The target is the putative adenylyl cyclase CyaB.

Target sequence: MARNVEIKARVDSLAVLEPLAAALSGQEPVSLEQDDTFFTCTHGRLKLRAFADGTGELIFYRRADEAGPKESFYSISPTDAPDTLRETLTLAYGAIGRVKKHRVVFMAGRTRIHLDRVEGLGEFLELEVVLRDGESADAGYEEARTLMSSLGVAPTQLVPGAYLDLLAGTARA

Starting nanobody (VHH) sequence: QLQLVESGGGLVQAGGSMRLSCAASRNLKYYVVGWHRQAPGKQRELVAKILNGSTSYADSVKGRFTISRDNTKNTVYLQMNSLKVEDTAVYYCAAEDIRSFRDYWGQGTQVTVSS

The two are predicted to dock like this:
């Protein structure tokens, strides 16, 4: 099971963040399309992430709903057949939502700086500090806070929920 | 699952050159690929890494080692020039999946630099 420390923040403009993320990374970014389907799960969150190249991942994760840096636990099973897996899991458990986004990833050491454009929601920053096995999350919290400062992200911009939860809120309007 | 296979290691005299190859079982577009080494009694250290056109090197090898890739062969190379006895180590190819938290490692190849 993988562990990371992560944050999610609303941002006014990804264009302002992009040169800052590039400077922190020092490497060319990678663009991804992610199509996440969420299923009923009693012990956490279960999502199937489909990529544009026809591959995907079945992801179980558990995370606190707090804003701010928080530890997340993941179990990931890759698949070469995400469309049929989605159909199977929808029949078995029911789909509870779908989140589509364009993600630009800047690799900054062990931290992934994600600049996300989420369909129906807008623009977000995610940081994911990948922890080593047995590592205390404290160093991850400190690294996340340092990167937030370097990116000009204020604590008031932090959001606690998954994109799925944010989409459900906007749909009620 | 990504598989990585190193080749090209062996015995070389100090001042010599050697090229290591890391053949991948699939396209490396979404991977940070690195060469790591572990000398006897020391911790494994990153030597060089490549993502797309961007490269970086440990200070101990700058100017002597070059990492490169051939996308048509799904292969990453480490060209090692002006080799020193302290470059003696097992060299590992590793790939970090940008879309996931998964790392993949080869089995390693021995490089021995004799004085």
């Amino acid at each position: 099971m993988a562990r990371n420390v992560e944050i999610k923040a609303r941002v006014d403009s990804l264009a302002v963040l992009e040169p800052l993320a590039a400077a922190l990374s020092g490497q060319e970014p990678v663009s991804l399309e992610q199509d996440d389907t969420f299923f009923t799960c009693t012990h956490g969150r279960l999502k199937l992430r489909a990529f544009a190249d026809g591959t995907g991942e079945l992801i179980f994760y558990r995370r606190a709903d707090e804003a701010g840096p928080k530890e997340s636990f993941y179990s990931i099973s890759p698949t070469d057949a995400p469309d049929t897996l989605r159909e199977t899991l929808t029949l078995a458990y029911g789909a509870i939502g779908r989140v589509k986004k364009h993600r630009v990833v800047f690799m900054a050491g062990r931290t992934r700086i994600h600049l996300d454009r989420v369909e129906g929601l807008g623009e977000f920053l995610e940081l994911e500090v990948v922890l080593r096995d047995g590592e205390s999350a404290d160093a991850g919290y400190e690294e996340a806070r340092t990167l937030m400062s370097s990116l000009g992200v204020a604590p008031t911009q932090l959001v606690p929920g998954a994109y799925l939860d944010l989409l459900a809120g906007t749909a009620r309007a | 699952q990504l598989q990585l296979v190193e080749s090209g290691g062996g015995l070389v005299q100090a001042g010599g050159s050697m090229r290591l190859s890391c053949a991948a079982s699939r396209n490396l577009k979404y991977y940070v690929v690195g060469w790591h080494r572990q000398a006897p009694g020391k911790q494994r250290e990153l030597v060089a890494k490549i993502l797309n056109g961007s490269t970086s090197y440990a200070d101990s090898v700058k100017g002597r080692f070059t990492i490169s890739r051939d996308n048509t062969k799904n292969t990453v190379y480490l060209q090692m020039n002006s080799l020193k006895v302290e470059d003696t180590a097992v060299y590992y190819c590793a790939a970090e999946d940008i879309r996931s938290f998964r790392d993949y490692w080869g089995q390693g190849t021995q490089v021995t630099v004799s004085s």

All structures are predictions, and each effect comes from comparing computed interfaces rather than from measurement.

Step 1 introduces R99M, S100A and F101Y into the binder's CDR3. R99 lies against target L32 and F51 and forms a salt bridge with target D53. S100 hydrogen-bonds to target E57 and R112, while F101 contacts target A2, N4, Y74, R112, E128 and V130. Predicted affinity shows a large decline from the baseline, here the starting design. No reliable binding pose emerges; losing the polar links to target D53 and E57 may contribute.

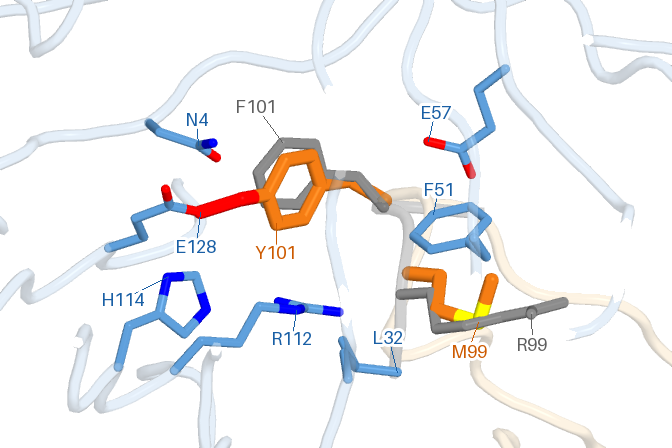
F101Y and R99M near target L32, F51, R112 and E128, with old side chains gray, new ones orange and target residues blue. In every panel, a dashed line is a polar contact in that particular model; a bond that most other predictions lack is treated as absent in the text.

Step 2 combines L51F, at a CDR2 residue touching target Q27, with I98E, at one resting on target V30, V105 and M107. The pair is a predicted loss for binding. The pose shifts: binder F51 moves onto that hydrophobic patch, and E98 bonds with target R112 and H114. A carboxylate probably suits the patch poorly, despite finding polar partners nearby.

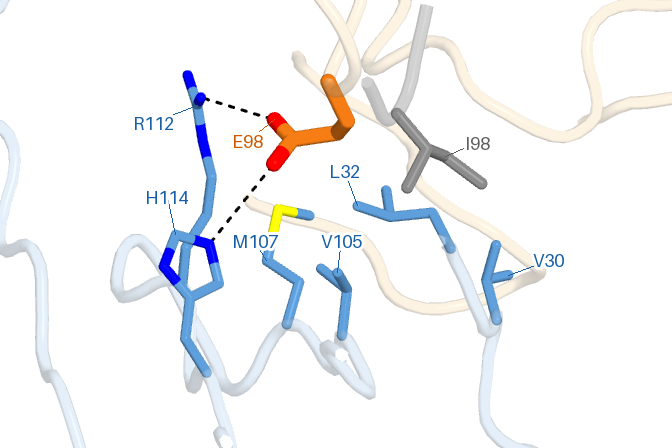
I98E among target V30, V105, M107, R112 and H114.

Step 3 applies I98Y, R99I, S100Y and F101E to the stretch contacting target V105, D53, E57 and Y74, respectively. Incorporating them is expected to reduce affinity sharply. The binder can no longer be placed with confidence, plausibly because size or charge changes throughout the central loop.

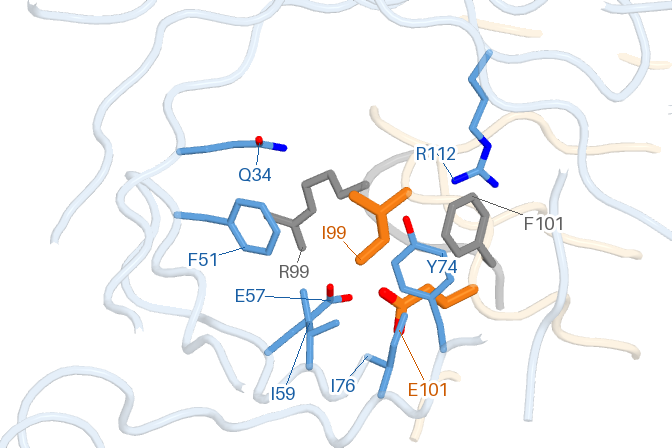
F101E and R99I, laid onto the baseline pose, near target F51, E57, Y74 and R112.

Step 4 makes Y30N, L51Y and S54H. In CDR1, Y30 covers target V30 and L32; L51 and S54 touch target Q27, and S54 also bonds to the target E28 backbone. Modelled affinity falls far below the baseline. The pose is uncertain, though asparagine would presumably cover the hydrophobic pair less well than an aromatic ring.

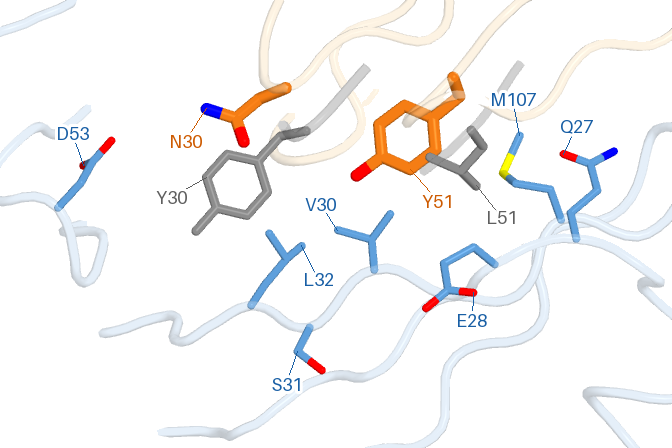
Y30N and L51Y near target Q27, E28, V30 and L32.

Step 5 enlarges two side chains through I98F and F101W, the first on target V30, V105 and M107, the second beside target Y74 and V130. The combination is a large predicted loss for binding. No dependable pose remains, suggesting that at least one site has little room for extra bulk, even when it is hydrophobic.

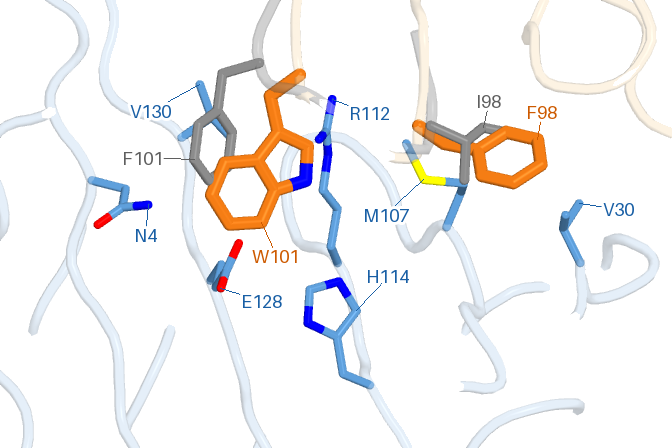
F101W and I98F, overlaid on the baseline pose, with target V30, M107, R112 and V130.

Step 6 pairs S54N with S100Y, replacing serines that hydrogen-bond to the target's E28 backbone and E57 side chain, respectively. Incorporating both is predicted to reduce affinity greatly. The binder finds no convincing placement, so contacts cannot show which mutation is responsible.

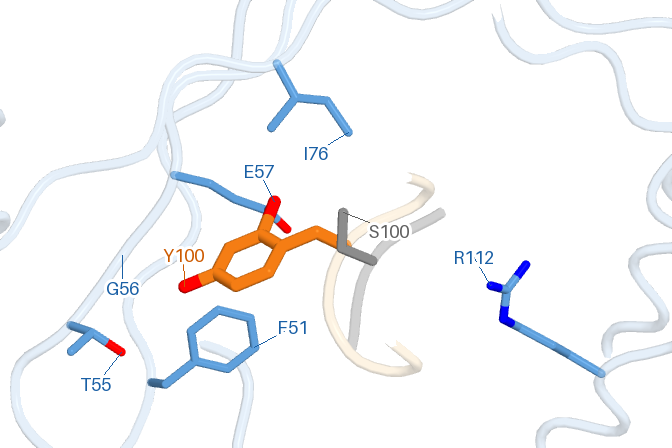
S100Y near target F51, E57, I76 and R112.

Step 7 introduces R26K, G53E, D97A and R99K. R26 grazes target T55, G53 has no stable partner, D97 sits near the like-charged target E57, and R99 pairs with target D53. Computed affinity declines from the baseline. Yet K26 gains a salt bridge to target D80, A97 removes the repulsion, and K99 keeps its bridge while bonding to target T55. Binder E53 makes no lasting contact. These contacts do not explain the decline.

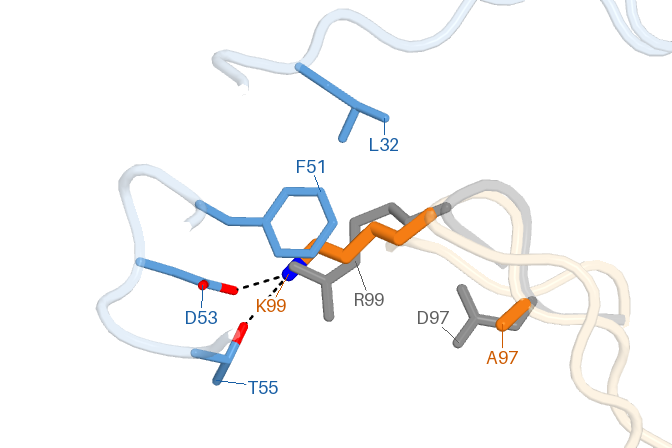
R99K and D97A with target L32, F51, D53 and T55.

Step 8 makes Y30L, over target V30 and L32, and E96Q, at a salt bridge with target R112. Together they are a modelled loss for binding. L30 retains only target L32, and Q96 rests on target M107 without the bridge. Reduced hydrophobic coverage, lost charge pairing or both are likely causes.

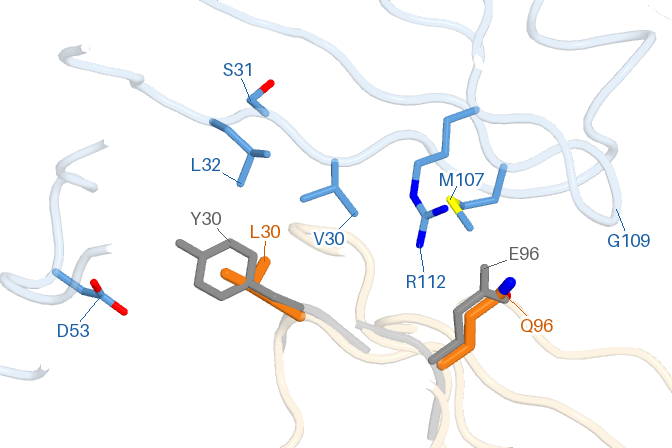
Y30L and E96Q near target V30, L32, M107 and R112.

Step 9 shrinks two side chains through I98V and F101P. I98 occupies the target's V30, V105 and M107 patch, and F101 reaches from target Y74 and V130 to A2, N4, R112 and E128. Incorporating the pair is predicted to boost affinity, and this design becomes the baseline. V98 keeps the patch and its backbone bond to target R112, P101 contacts just target Y74 and V130, and R99 gains a bond to target T55. Proline may stiffen the loop in a suitable shape, although neither mutation is tested alone.

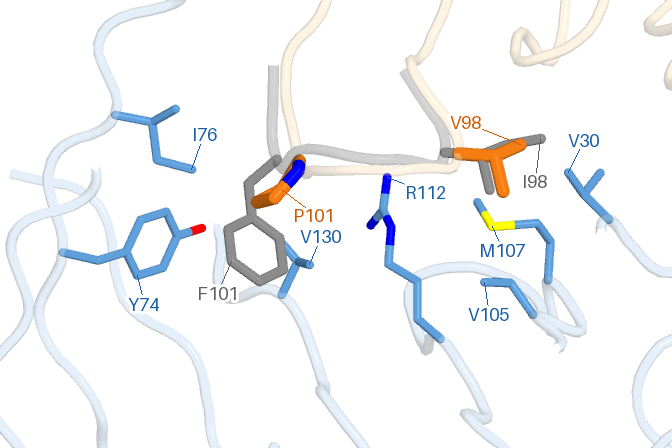
F101P and I98V with target V30, Y74, V105, M107 and V130.

Step 10 applies S54T, D97S and R99K. S54 contacts target Q27 and E28, D97 lies near target E57, and R99 engages target L32, F51, D53 and T55. Predicted affinity improves over the baseline, and all three are carried forward. S97 keeps the backbone bond to target R112, K99 preserves arginine's contacts, and T54 stays on target Q27 but loses the E28 bond. Binder E96 also settles against target M107, and P101 against target R112. Relief of repulsion from target E57 may help, though it did not suffice among the mutations of step 7.

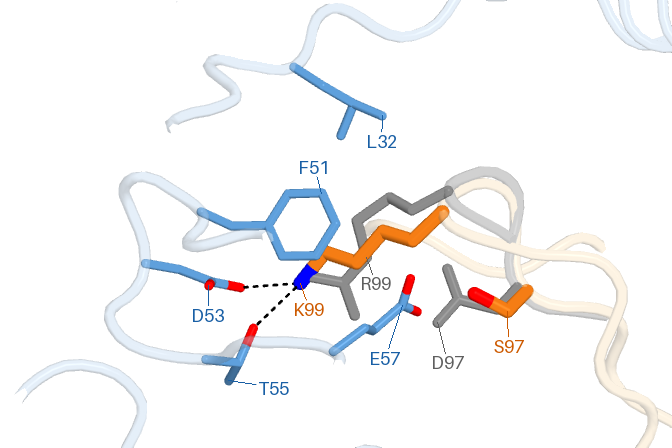
R99K and D97S beside target L32, F51, D53, T55 and E57.

Step 11 makes Y30F, G53A, S100Y and R102Y. Y30 covers target V30 and L32, G53 skims target E28, S100 bonds to target E57 and R112, and R102 bonds to the target I76 backbone while touching P78. The set is a predicted loss for binding. F30 and A53 behave like their predecessors, but Y100 trades its hydrogen bonds for packing against target E57, I76 and P78, and Y102 disengages. The CDR3 mutations therefore seem the likelier cause.

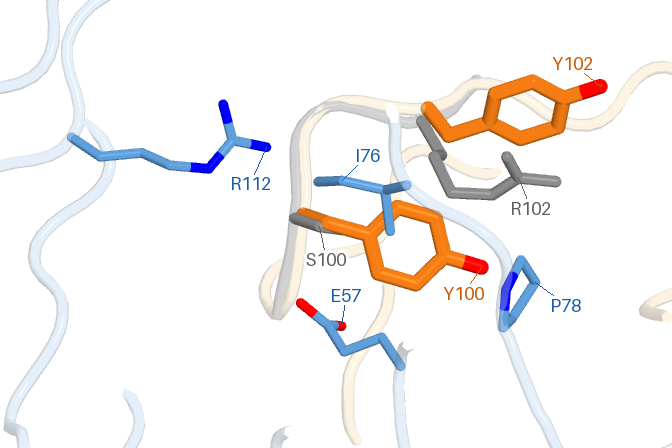
S100Y and R102Y near target E57, I76, P78 and R112.

Step 12 introduces G53S and S56N in CDR2, where G53 only brushes target E28 and S56 has no consistent partner. Incorporating them is expected to leave affinity essentially unaltered, so the baseline stands. S53 hydrogen-bonds to target E28, and N56 grazes target Q27. A bond at the rim may gain little over bonding to water.

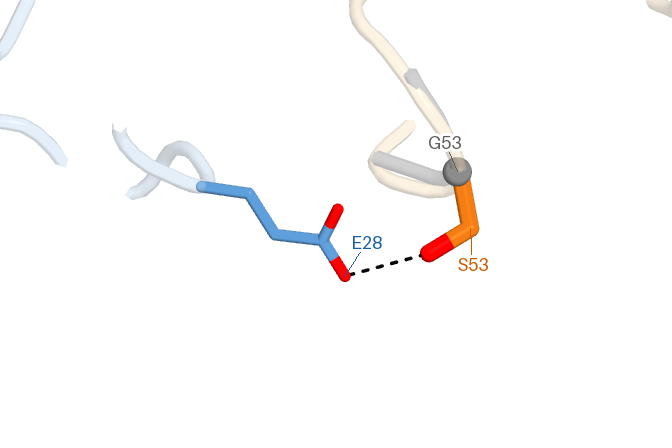
G53S beside target E28.

Step 13 applies E96W, S100D and P101Q. E96 pairs with target R112, S100 bonds to target E57, and P101 sits against target Y74, R112 and V130. Computed affinity drops steeply from the baseline. No trustworthy pose results. Plausibly, tryptophan forfeits the salt bridge while aspartate brings a repelling charge toward target E57.

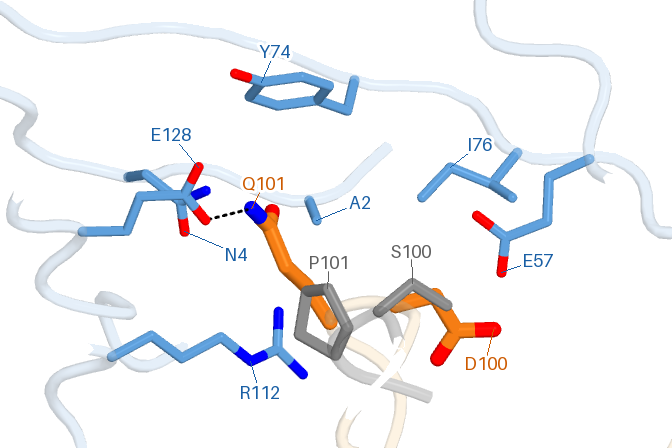
P101Q and S100D near target E57, Y74, I76 and R112.

Step 14 combines L51S, N52G, T54S and P101F. L51 rests on target Q27 and V30, N52 skims target E28 to V30, T54 touches target Q27, and P101 meets target Y74, R112 and V130. The combination is a large modelled loss for binding. S51 and G52 make only glancing contact, although S54 regains its bond to the target E28 backbone and F101 adds target E128. Binder V32 and V98 leave target M107, and R102 loses its bond to target I76. Loosened hydrophobic packing may outweigh the additions.

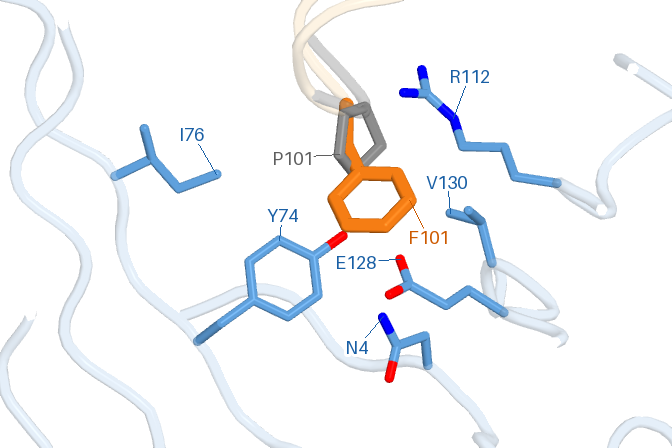
P101F among target Y74, I76, R112, E128 and V130.

Step 15 makes R26N, E96L and P101W. In this baseline R26 forms a salt bridge with target D80 and E96 with target R112, while P101 contacts target Y74, R112 and V130. Incorporating the three is predicted to reduce affinity severely. Both bridges disappear, W101 lies on target A2, I76 and V130, and S100 loses its bond to target E57. Lost charge pairing and a loop disturbed by the large ring could each contribute.

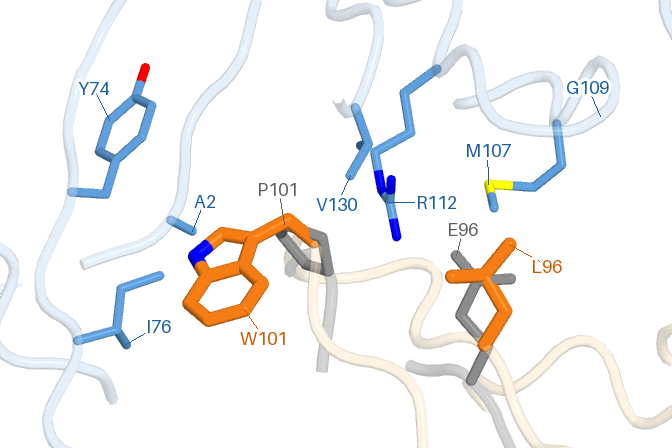
P101W and E96L near target A2, I76, M107, R112 and V130.

Step 16 introduces N52K, G53S, S56N and R102L. N52 and G53 lightly touch target E28, S56 is unengaged, and R102 contacts the target I76 backbone and P78. Predicted affinity improves over the baseline, and all four are kept. K52 lies along target E28 and bonds to the P29 backbone, S53 and T54 bond to target E28, and N56 bonds to target Q27. L102 covers target I76 and P78, a nonpolar surface suited to leucine. Since G53S and S56N were neutral in step 12, the gain probably requires K52, L102 or both, perhaps with lysine organizing the CDR2 network.

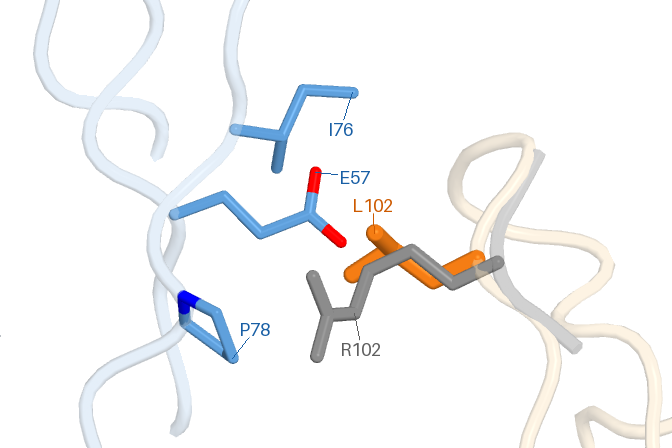
R102L with target E57, I76 and P78.

Step 17 applies Y30S, S53R, E96R and P101Q. Y30 covers target V30 and L32, S53 bonds to target E28, E96 pairs with target R112, and P101 touches target Y74, I76, R112 and V130. The set is a large predicted loss for binding. S30 loses contact, R96 cannot pair with target R112, and Q101 leaves target I76. A new salt bridge from R53 to target E28 and a hydrogen bond from Q101 to target E128 apparently fail to compensate.

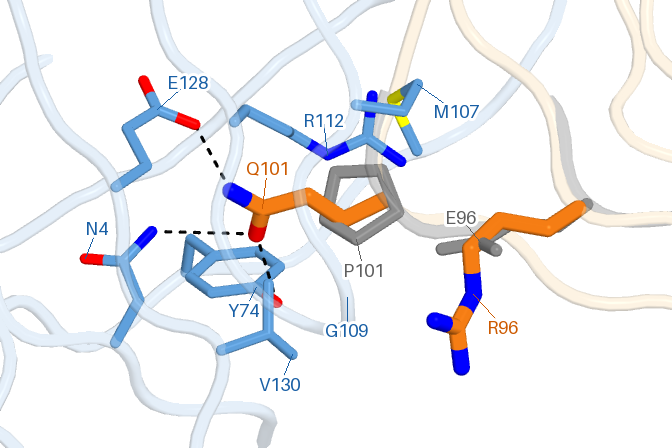
P101Q and E96R near target Y74, M107, R112 and E128.

Step 18 restores starting residues through S53G, T54S, S97D and P101F. S53 and T54 bond to target E28, S97 bonds through its backbone to target R112, and P101 sits by target Y74 and V130. Incorporating the reversions is expected to reduce affinity greatly. The CDR2 network thins, D97 again approaches target E57, and V98 loses its backbone bond to target R112, even though F101 adds target E128. This suggests that loop fit and charge matter more than the ring's extra reach.

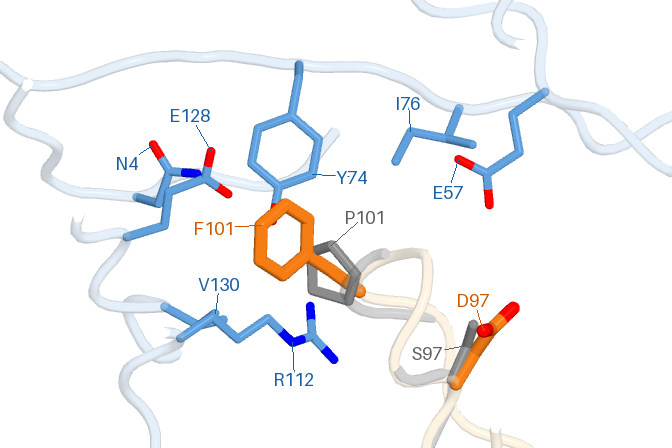
P101F and S97D near target E57, Y74, R112, E128 and V130.

The best design is that of step 16, which carries N52K, G53S, S54T, S56N, D97S, I98V, R99K, F101P and R102L. Its interface is confidently modelled, and its predicted binding is far better than that of the starting design.

Final sequence: QLQLVESGGGLVQAGGSMRLSCAASRNLKYYVVGWHRQAPGKQRELVAKILKSTTNYADSVKGRFTISRDNTKNTVYLQMNSLKVEDTAVYYCAAESVKSPLDYWGQGTQVTVSS

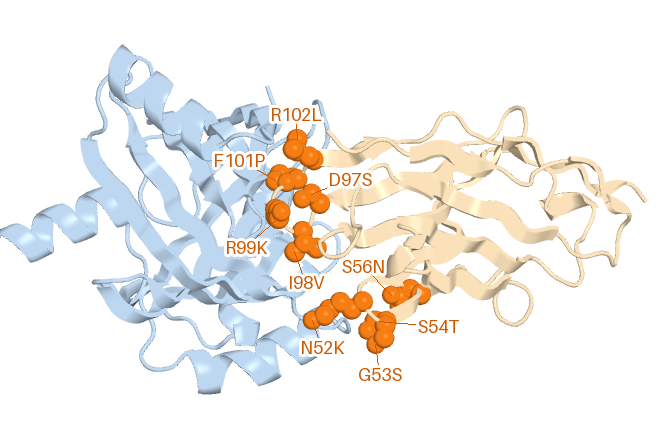
The final complex, with the target pale blue, the binder pale orange and side chains that differ from the start as orange spheres.

Against CyaB, the predictions favor a CDR3 arranged around target R112, with a salt bridge from binder E96 and backbone hydrogen bonds from positions 97, 98 and 100. They favor serines at 97 and 100 near target E57, a compact aliphatic residue at 98 on target V30, V105 and M107, and a long cationic side chain at 99 reaching target D53. Proline at 101 and leucine at 102 suit the target's Y74, I76, P78 and V130 surface. Elsewhere, the favored binder keeps an aromatic residue at 30, hydrophobic residues at 32 and 51, and a positive charge at 26, with hydrogen-bonding residues at 52, 53, 54 and 56 along target Q27 to P29.

The predictions disfavor designs with acidic residues at binder positions 97, 98 or 100, bulky rings at 98, 100 or 101, or no glutamate at 96. Because every step combines mutations, these single-position preferences remain inferences.